Nanobody substitutions against a TopBP1 BRCT domain

The target is a BRCT domain of Xenopus laevis DNA topoisomerase 2-binding protein 1-A.

Target sequence: SKEETLKERRFQLSSLDPQERIDYSQLIEELGGVVIEKQCFDPSCTHIVVGHPLRNEKYLASMAAGKWVLHRSYLEACRAAKRFIQEEDYEW

Starting nanobody binder, numbered sequentially: QVQLQESGGGLVQPGGSLRLSCAASGTTSRLYFMGWYRQAPGKERELVASIAKRDTTVYAESVEGRFTISRDNVKNTLYLQMNSLKPEDTAMYYCRDLVTDSWGQGTQVTVSS

Predicted complex (target, then binder):
């Protein structure tokens, strides 16, 4: 995996329950990431965390554009580790 | 869709060991995102250990070095080996399939002299 010590992590959250979205947004900010509140895909994101399987072409285009398209388990693991961990094994 | 059933809990003395099992049935558990959570009385449910693709594991600080998560893909079963148990480990333990957001019913672990 690549070293990512200097890049800002910019997250969008999708297909998550409202409570989960609030909780994960707070976690991301506590760990030093940025949450993009925009409802539609934002090309400046680096990470998209998706709660339910995607059927939307927008999120499939994100995968093709080289963004991290991650399962919520990534954030659960980050919570336990108290830091952002390597993304590779948490991709959909 | 996924049904999860925990077993292996019980009463154990401090310093003892237990092995929890979570039998999974259904279609999606082998997608490799599983976790063990616990909830002590009056406290929020917390992640204790998780396992992802290629057996990448993460542990809560309070259990690292004492607990080991593993899975048996042939038996479709998730395990939590708990060693050097402390009274603070007393809780209801749940397995969770993080893909389907499915939870088991829980198994009680009580660490008391």
């Amino acid at each position: 995996s690549k070293e990512e010590t200097l890049k800002e992590r910019r997250f969008q959250l999708s297909s998550l329950d409202p409570q989960e979205r609030i909780d994960y947004s707070q976690l991301i900010e506590e760990l030093g990431g940025v949450v993009i509140e925009k409802q539609c895909f934002d090309p400046s994101c680096t990470h998209i965390v998706v709660g339910h399987p995607l059927r939307n072409e927008k999120y499939l285009a994100s995968m093709a554009a080289g963004k991290w398209v991650l399962h919520r388990s990534y954030l659960e693991a980050c919570r336990a580790a108290k830091r952002f961990i390597q993304e590779e094994d948490y991709e959909w | 869709q996924v049904q999860l059933q925990e077993s292996g809990g019980g009463l154990v003395q401090p310093g003892g060991s237990l092995r929890l099992s979570c039998a999974a049935s259904g279609t999606t558990s082998r997608l490799y995102f599983m976790g063990w959570y616990r909830q002590a009385p009056g406290k929020e449910r917390e992640l204790v250990a998780s396992i992802a693709k290629r057996d990448t594991t993460v542990y809560a600080e309070s259990v690292e070095g004492r607990f080991t998560i593993s899975r048996d893909n042939v038996k479709n079963t998730l395990y939590l080996q708990m060693n050097s148990l402390k009274p603070e480990d007393t809780a209801m333990y749940y397995c969770r399939d993080l893909v389907t957001d499915s939870w088991g019913q829980g198994t009680q672990v009580t660490v008391s002299s």

All structures here come from modelling, and their effects on binding are predicted rather than measured.

1. The binder's S50, in CDR2, grazes target A77. Does the binder bind better with S50D? Prediction: No, worse, so the starting design remains the baseline. The mutant has no reliable pose, but a carboxylate may be unwelcome beside a nonpolar alanine.

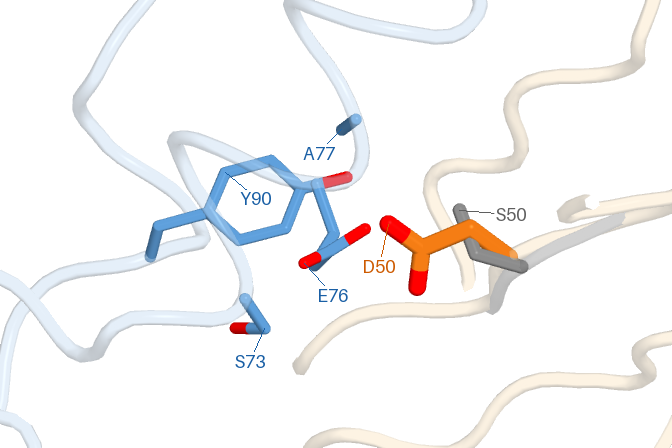
S50D near target S73, E76, A77 and Y90, with the old side chain gray, the new one orange and target residues blue. Only one of the repeated predictions is pictured each time, with dashes for its possible hydrogen bonds; only those that persist from model to model count as bonds in the text.

2. In CDR1, F33 rests against target H71, S73 and Y90. Would F33L be a step backward? Prediction: Yes, binding worsens. Its placement is uncertain, though leucine may lose the ring's packing without offering a polar contact in return.

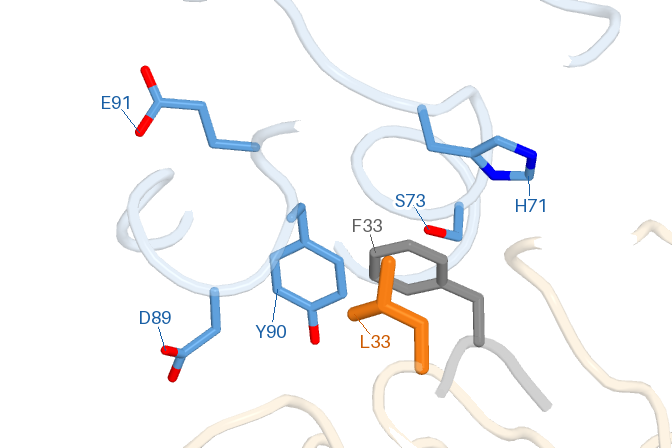
F33L with target H71, S73 and Y90.

3. In CDR2, T56 hydrogen-bonds to and lies against target D89, while V58 meets target A77 and A81. Does binding go down after T56R and V58F? Prediction: Yes, it goes down. No dependable pose emerges, and either larger side chain could be crowding the interface.

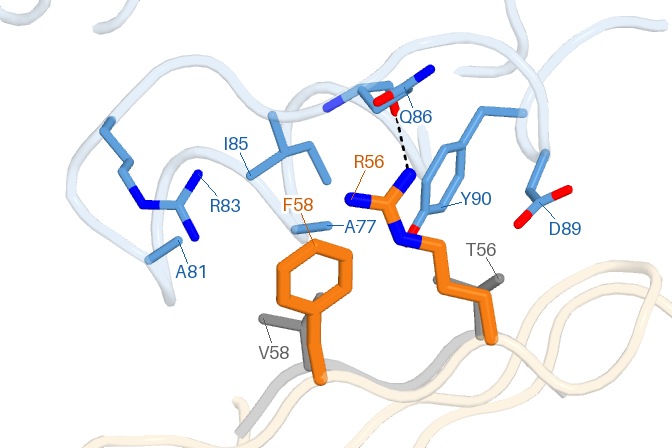
T56R and V58F with target A77, A81 and D89.

4. CDR2's K53 leans on target D89 and hydrogen-bonds to the backbone of target E91. Does K53N improve complementarity? Prediction: No, binding worsens. The new contacts are unclear, but asparagine may lack the reach and charge that suit this acidic patch.

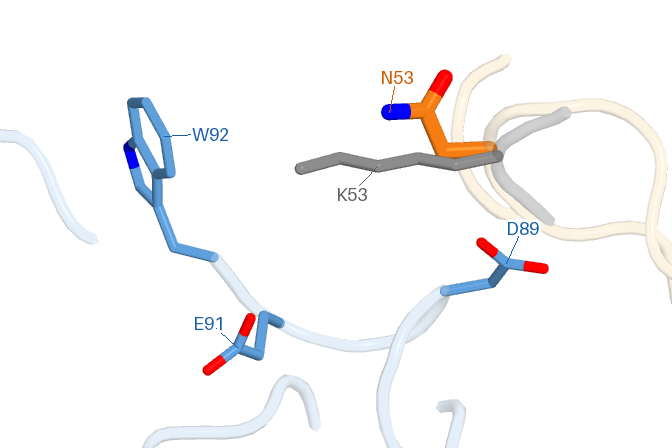
K53N with target D89, E91 and W92.

5. R54 in CDR2 forms a salt bridge with target D89, and D101 in CDR3 sits near the like charge of target E20. Does the binder bind better with R54L and D101W? Prediction: Yes, better, and this mutant becomes the baseline. W101 hydrogen-bonds to target E20 and lies against target R72 and E76. Binder L54, D55 and T56 make backbone hydrogen bonds to target D89, and A52 and L54 pack against it, although binder L98 loses its backbone bond to target R72. Relieved repulsion or a better-seated CDR2 could explain the gain, but neither substitution is isolated.

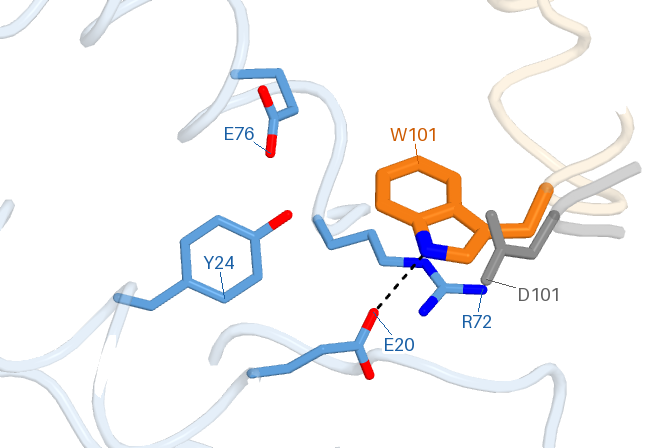
D101W with target E20, Y24, R72 and E76.

6. In CDR2, D55 makes a backbone hydrogen bond to target D89, and Y59 skims target A80 and A81. Would D55L with Y59R be a step backward? Prediction: Yes, binding worsens greatly. Without a trustworthy pose, the loss cannot be traced to either substitution.

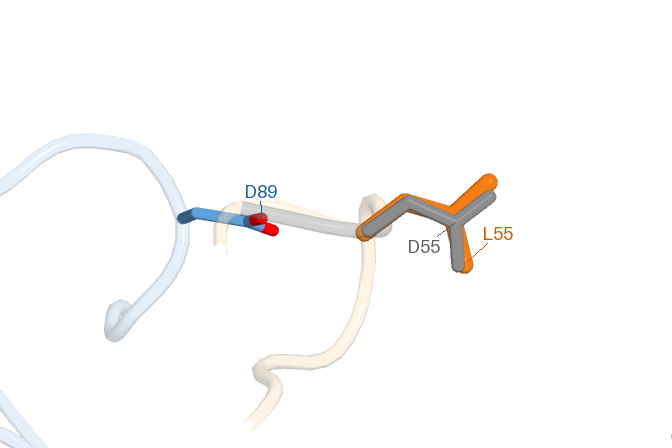
D55L with target D89.

7. The binder's L54 sits against target D89 and makes a backbone hydrogen bond to it. Does binding fall after L54Y? Prediction: Yes, it falls. The geometry is unresolved, but a rigid ring may fit this part of CDR2 less easily than leucine.

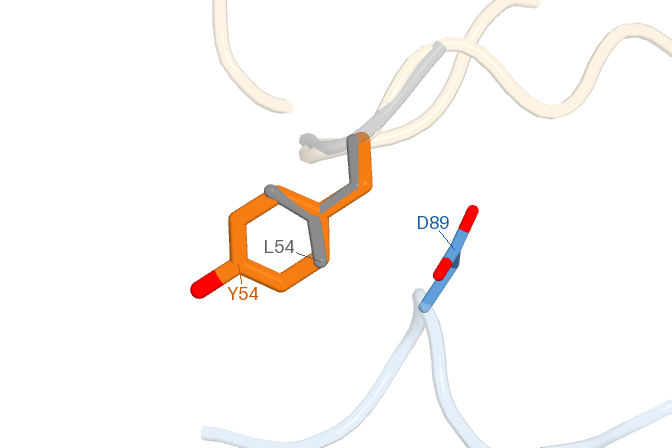
L54Y with target D89.

8. Binder L54 contacts target D89, while Y59 lies at the fringe of the interface. Does pairing L54Y with Y59L improve complementarity? Prediction: No, binding worsens. The mutant cannot be placed reliably. L54Y is unfavorable alone, and Y59L does not rescue it.

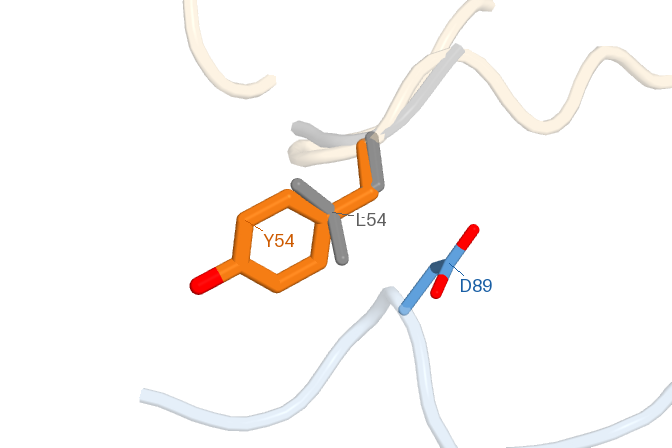
L54Y, from the pair with Y59L, beside target D89.

9. CDR2's A52 nestles against target D89 and Y90. Does the binder bind better with A52D? Prediction: No, far worse. No firm pose results, but aspartate probably forces extra bulk and a like charge against target D89.

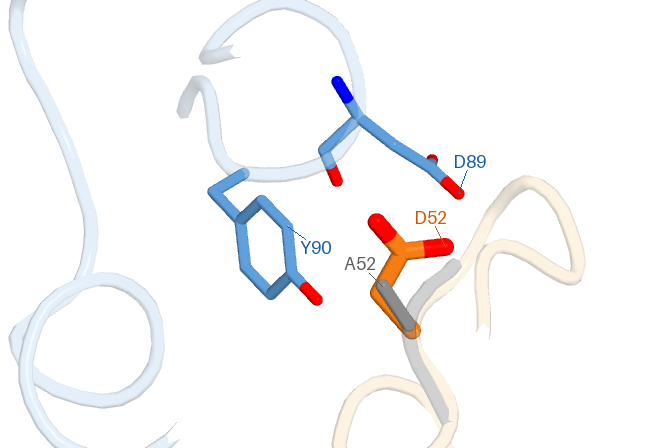
A52D laid onto the baseline's pose, with target D89 and Y90.

10. In this baseline, binder K53 only brushes target D89 and E91. Would K53R be a step backward? Prediction: Yes, a large one. Arginine keeps the charge and the pose is uncertain, so the contacts do not explain the loss.

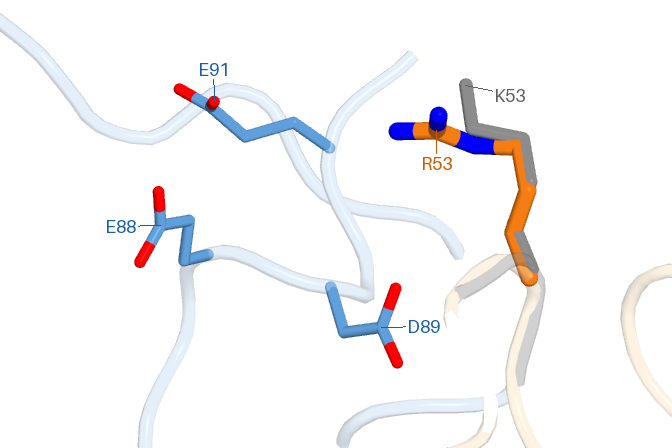
K53R with target E88, D89 and E91.

11. The binder's S50 makes only glancing contact with target A77 and Y90. Does binding drop after S50I? Prediction: Yes, sharply. The new contacts cannot be trusted, but with aspartate also unfavorable, this site may have room only for a small residue.

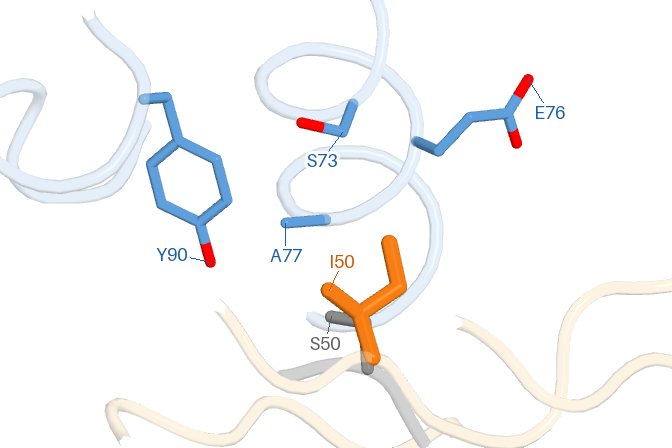
S50I with target S73, E76, A77 and Y90.

12. Binder T56 engages target D89 through packing and both side-chain and backbone hydrogen bonds. Does T56D improve complementarity? Prediction: No, binding is much worse. Although no clear pose emerges, swapping a hydroxyl donor for a carboxylate likely turns a hydrogen bond into repulsion.

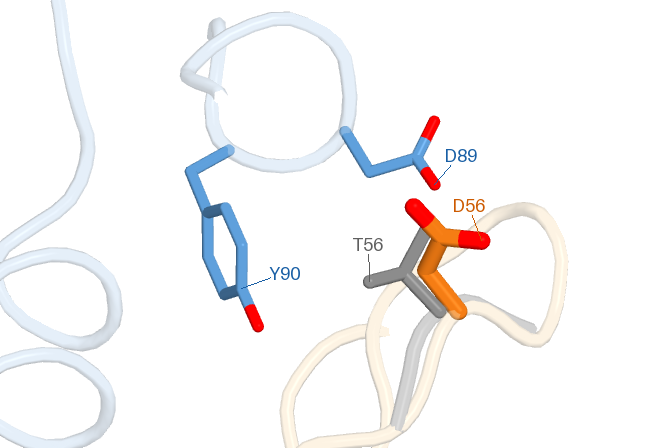
T56D with target D89 and Y90.

13. Binder K53 grazes target D89 and E91, and CDR3's V99 lightly meets target P53, H71 and R72. Does the binder bind better with K53L and V99R? Prediction: No, far worse. The arrangement is uncertain. Losing lysine may contribute, given the other substitutions there, but the share due to V99R is unknown.

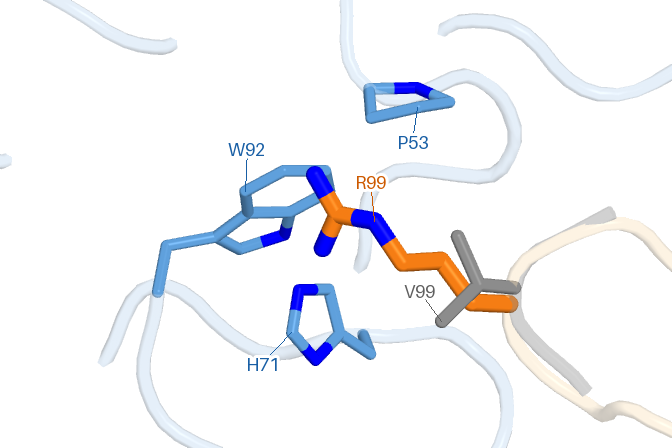
V99R with target P53, H71 and W92.

14. The ring of binder F33 lies against target H71, S73 and Y90. Would F33D be a step backward? Prediction: No, a large step forward, and it joins the baseline. D33 stays against target S73 and now hydrogen-bonds to it. Since leucine fares poorly here, the benefit probably comes from giving the serine a polar partner rather than from simply removing the ring.

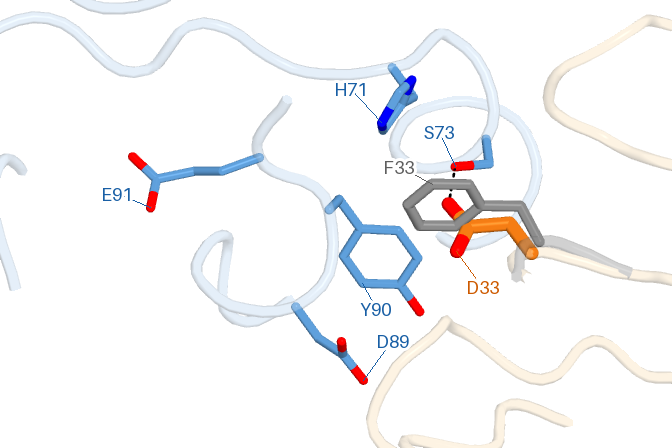
F33D with target H71, S73 and Y90.

15. Binder D55 has a backbone hydrogen bond to target D89. Does binding go down after D55N? Prediction: No, it stays about level, and the baseline keeps D55. N55 makes the same bond, suggesting that backbone position matters more here than charge.

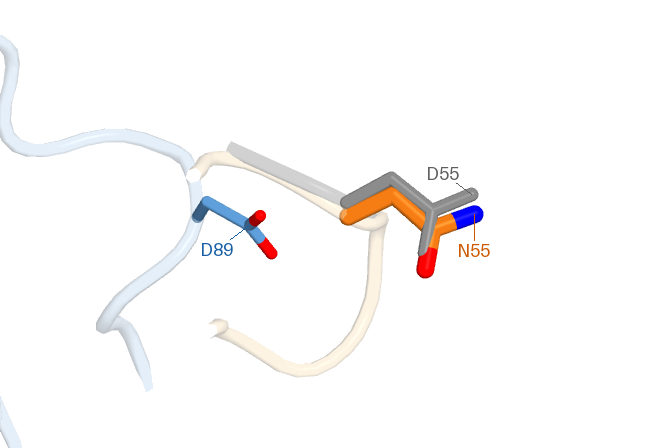
D55N with target D89.

16. The binder's V58 fits against target A77 and A81. Does V58Y improve complementarity? Prediction: No, binding worsens greatly. There is no dependable pose, but tyrosine is plausibly too large for this close approach to the target helix, consistent with the mutant containing V58F.

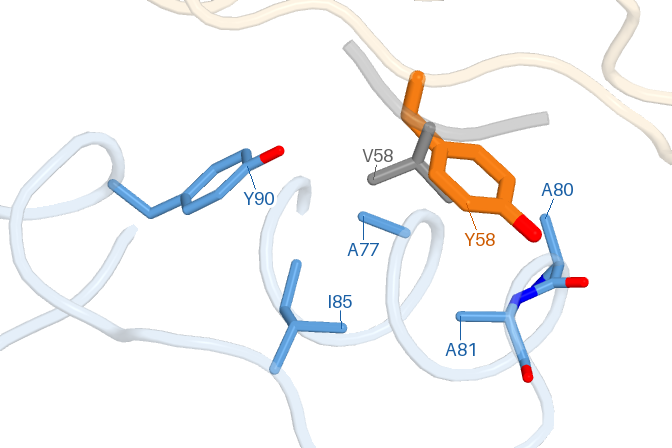
V58Y with target A77, A80 and A81.

17. In CDR3, W101 hydrogen-bonds to target E20 and rests on target R72 and E76. Does the binder bind better with W101N? Prediction: Yes, better, so N101 is carried forward. It keeps only the packing against target R72. Binder V58 now reaches target A80, and binder R96 gains a salt bridge with target E76, though it also nears the like charge of R72. A smaller, neutral residue may leave room for that bridge.

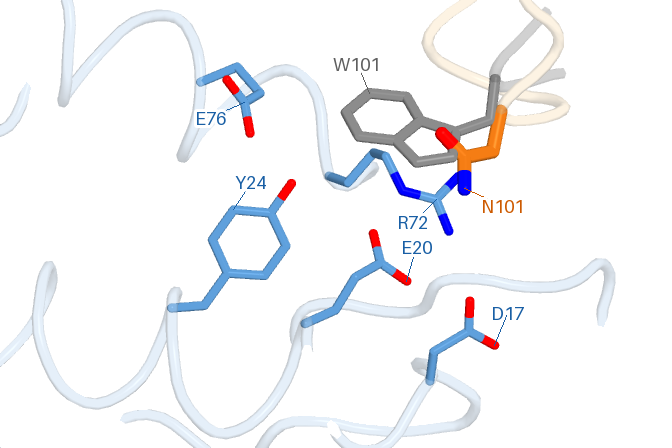
W101N with target E20, R72 and E76.

18. CDR3's R96 pairs with target E76 while lying near target R72, and binder Y59 just reaches target A80. Would Y59I with R96T be a step backward? Prediction: Yes, binding worsens greatly. I59 still grazes A80, but T96 has no stable target contact, and binder V99 loses a backbone hydrogen bond to R72. The lost salt bridge is a likely cause, although neither substitution is tested alone.

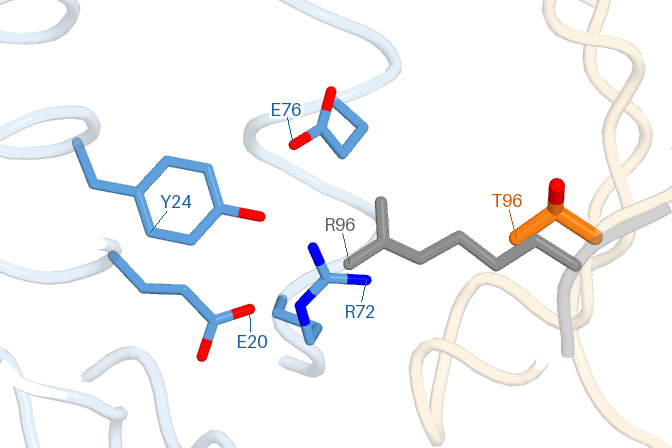
R96T with target E20, Y24, R72 and E76.

The best design overall is mutant 17, which differs from the start by F33D, R54L and D101N. It has a confidently modelled interface and is predicted to bind far better than the starting nanobody.

Final sequence: QVQLQESGGGLVQPGGSLRLSCAASGTTSRLYDMGWYRQAPGKERELVASIAKLDTTVYAESVEGRFTISRDNVKNTLYLQMNSLKPEDTAMYYCRDLVTNSWGQGTQVTVSS

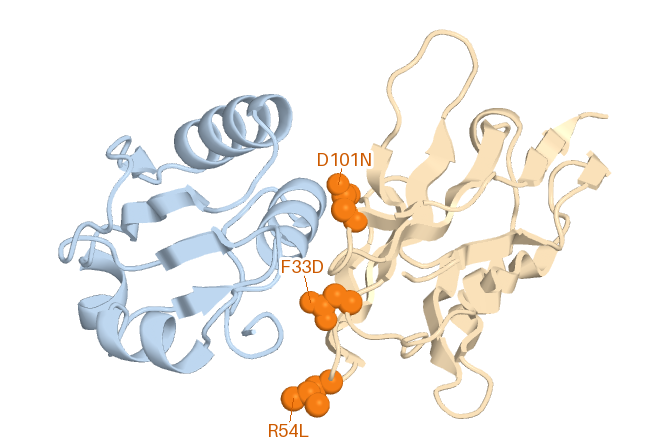
The final complex, with the target pale blue, the binder pale orange and the side chains from F33D, R54L and D101N as orange spheres.

The predictions favor a binder whose CDR2 closes around target D89, with a small A52, leucine at 54, a hydroxyl at 56 and backbone hydrogen bonds from positions 54 to 56. They also prefer lysine at 53, reaching the backbone of target E91.

Along the target helix, they favor polar partners for polar residues: binder D33 for target S73, and binder R96 and framework Y37 for target E76. The binder's aliphatic L47 and V58 cover the helix's alanines. In CDR3, L98 and V99 make backbone hydrogen bonds to target R72, with a modest, neutral N101 alongside, while framework E61 pairs with target K82.

The predictions argue against acids at binder positions 52 and 56, larger residues at 50, tyrosine at 54 or 58, leucine at 33, replacing K53 and, less certainly, giving up R96.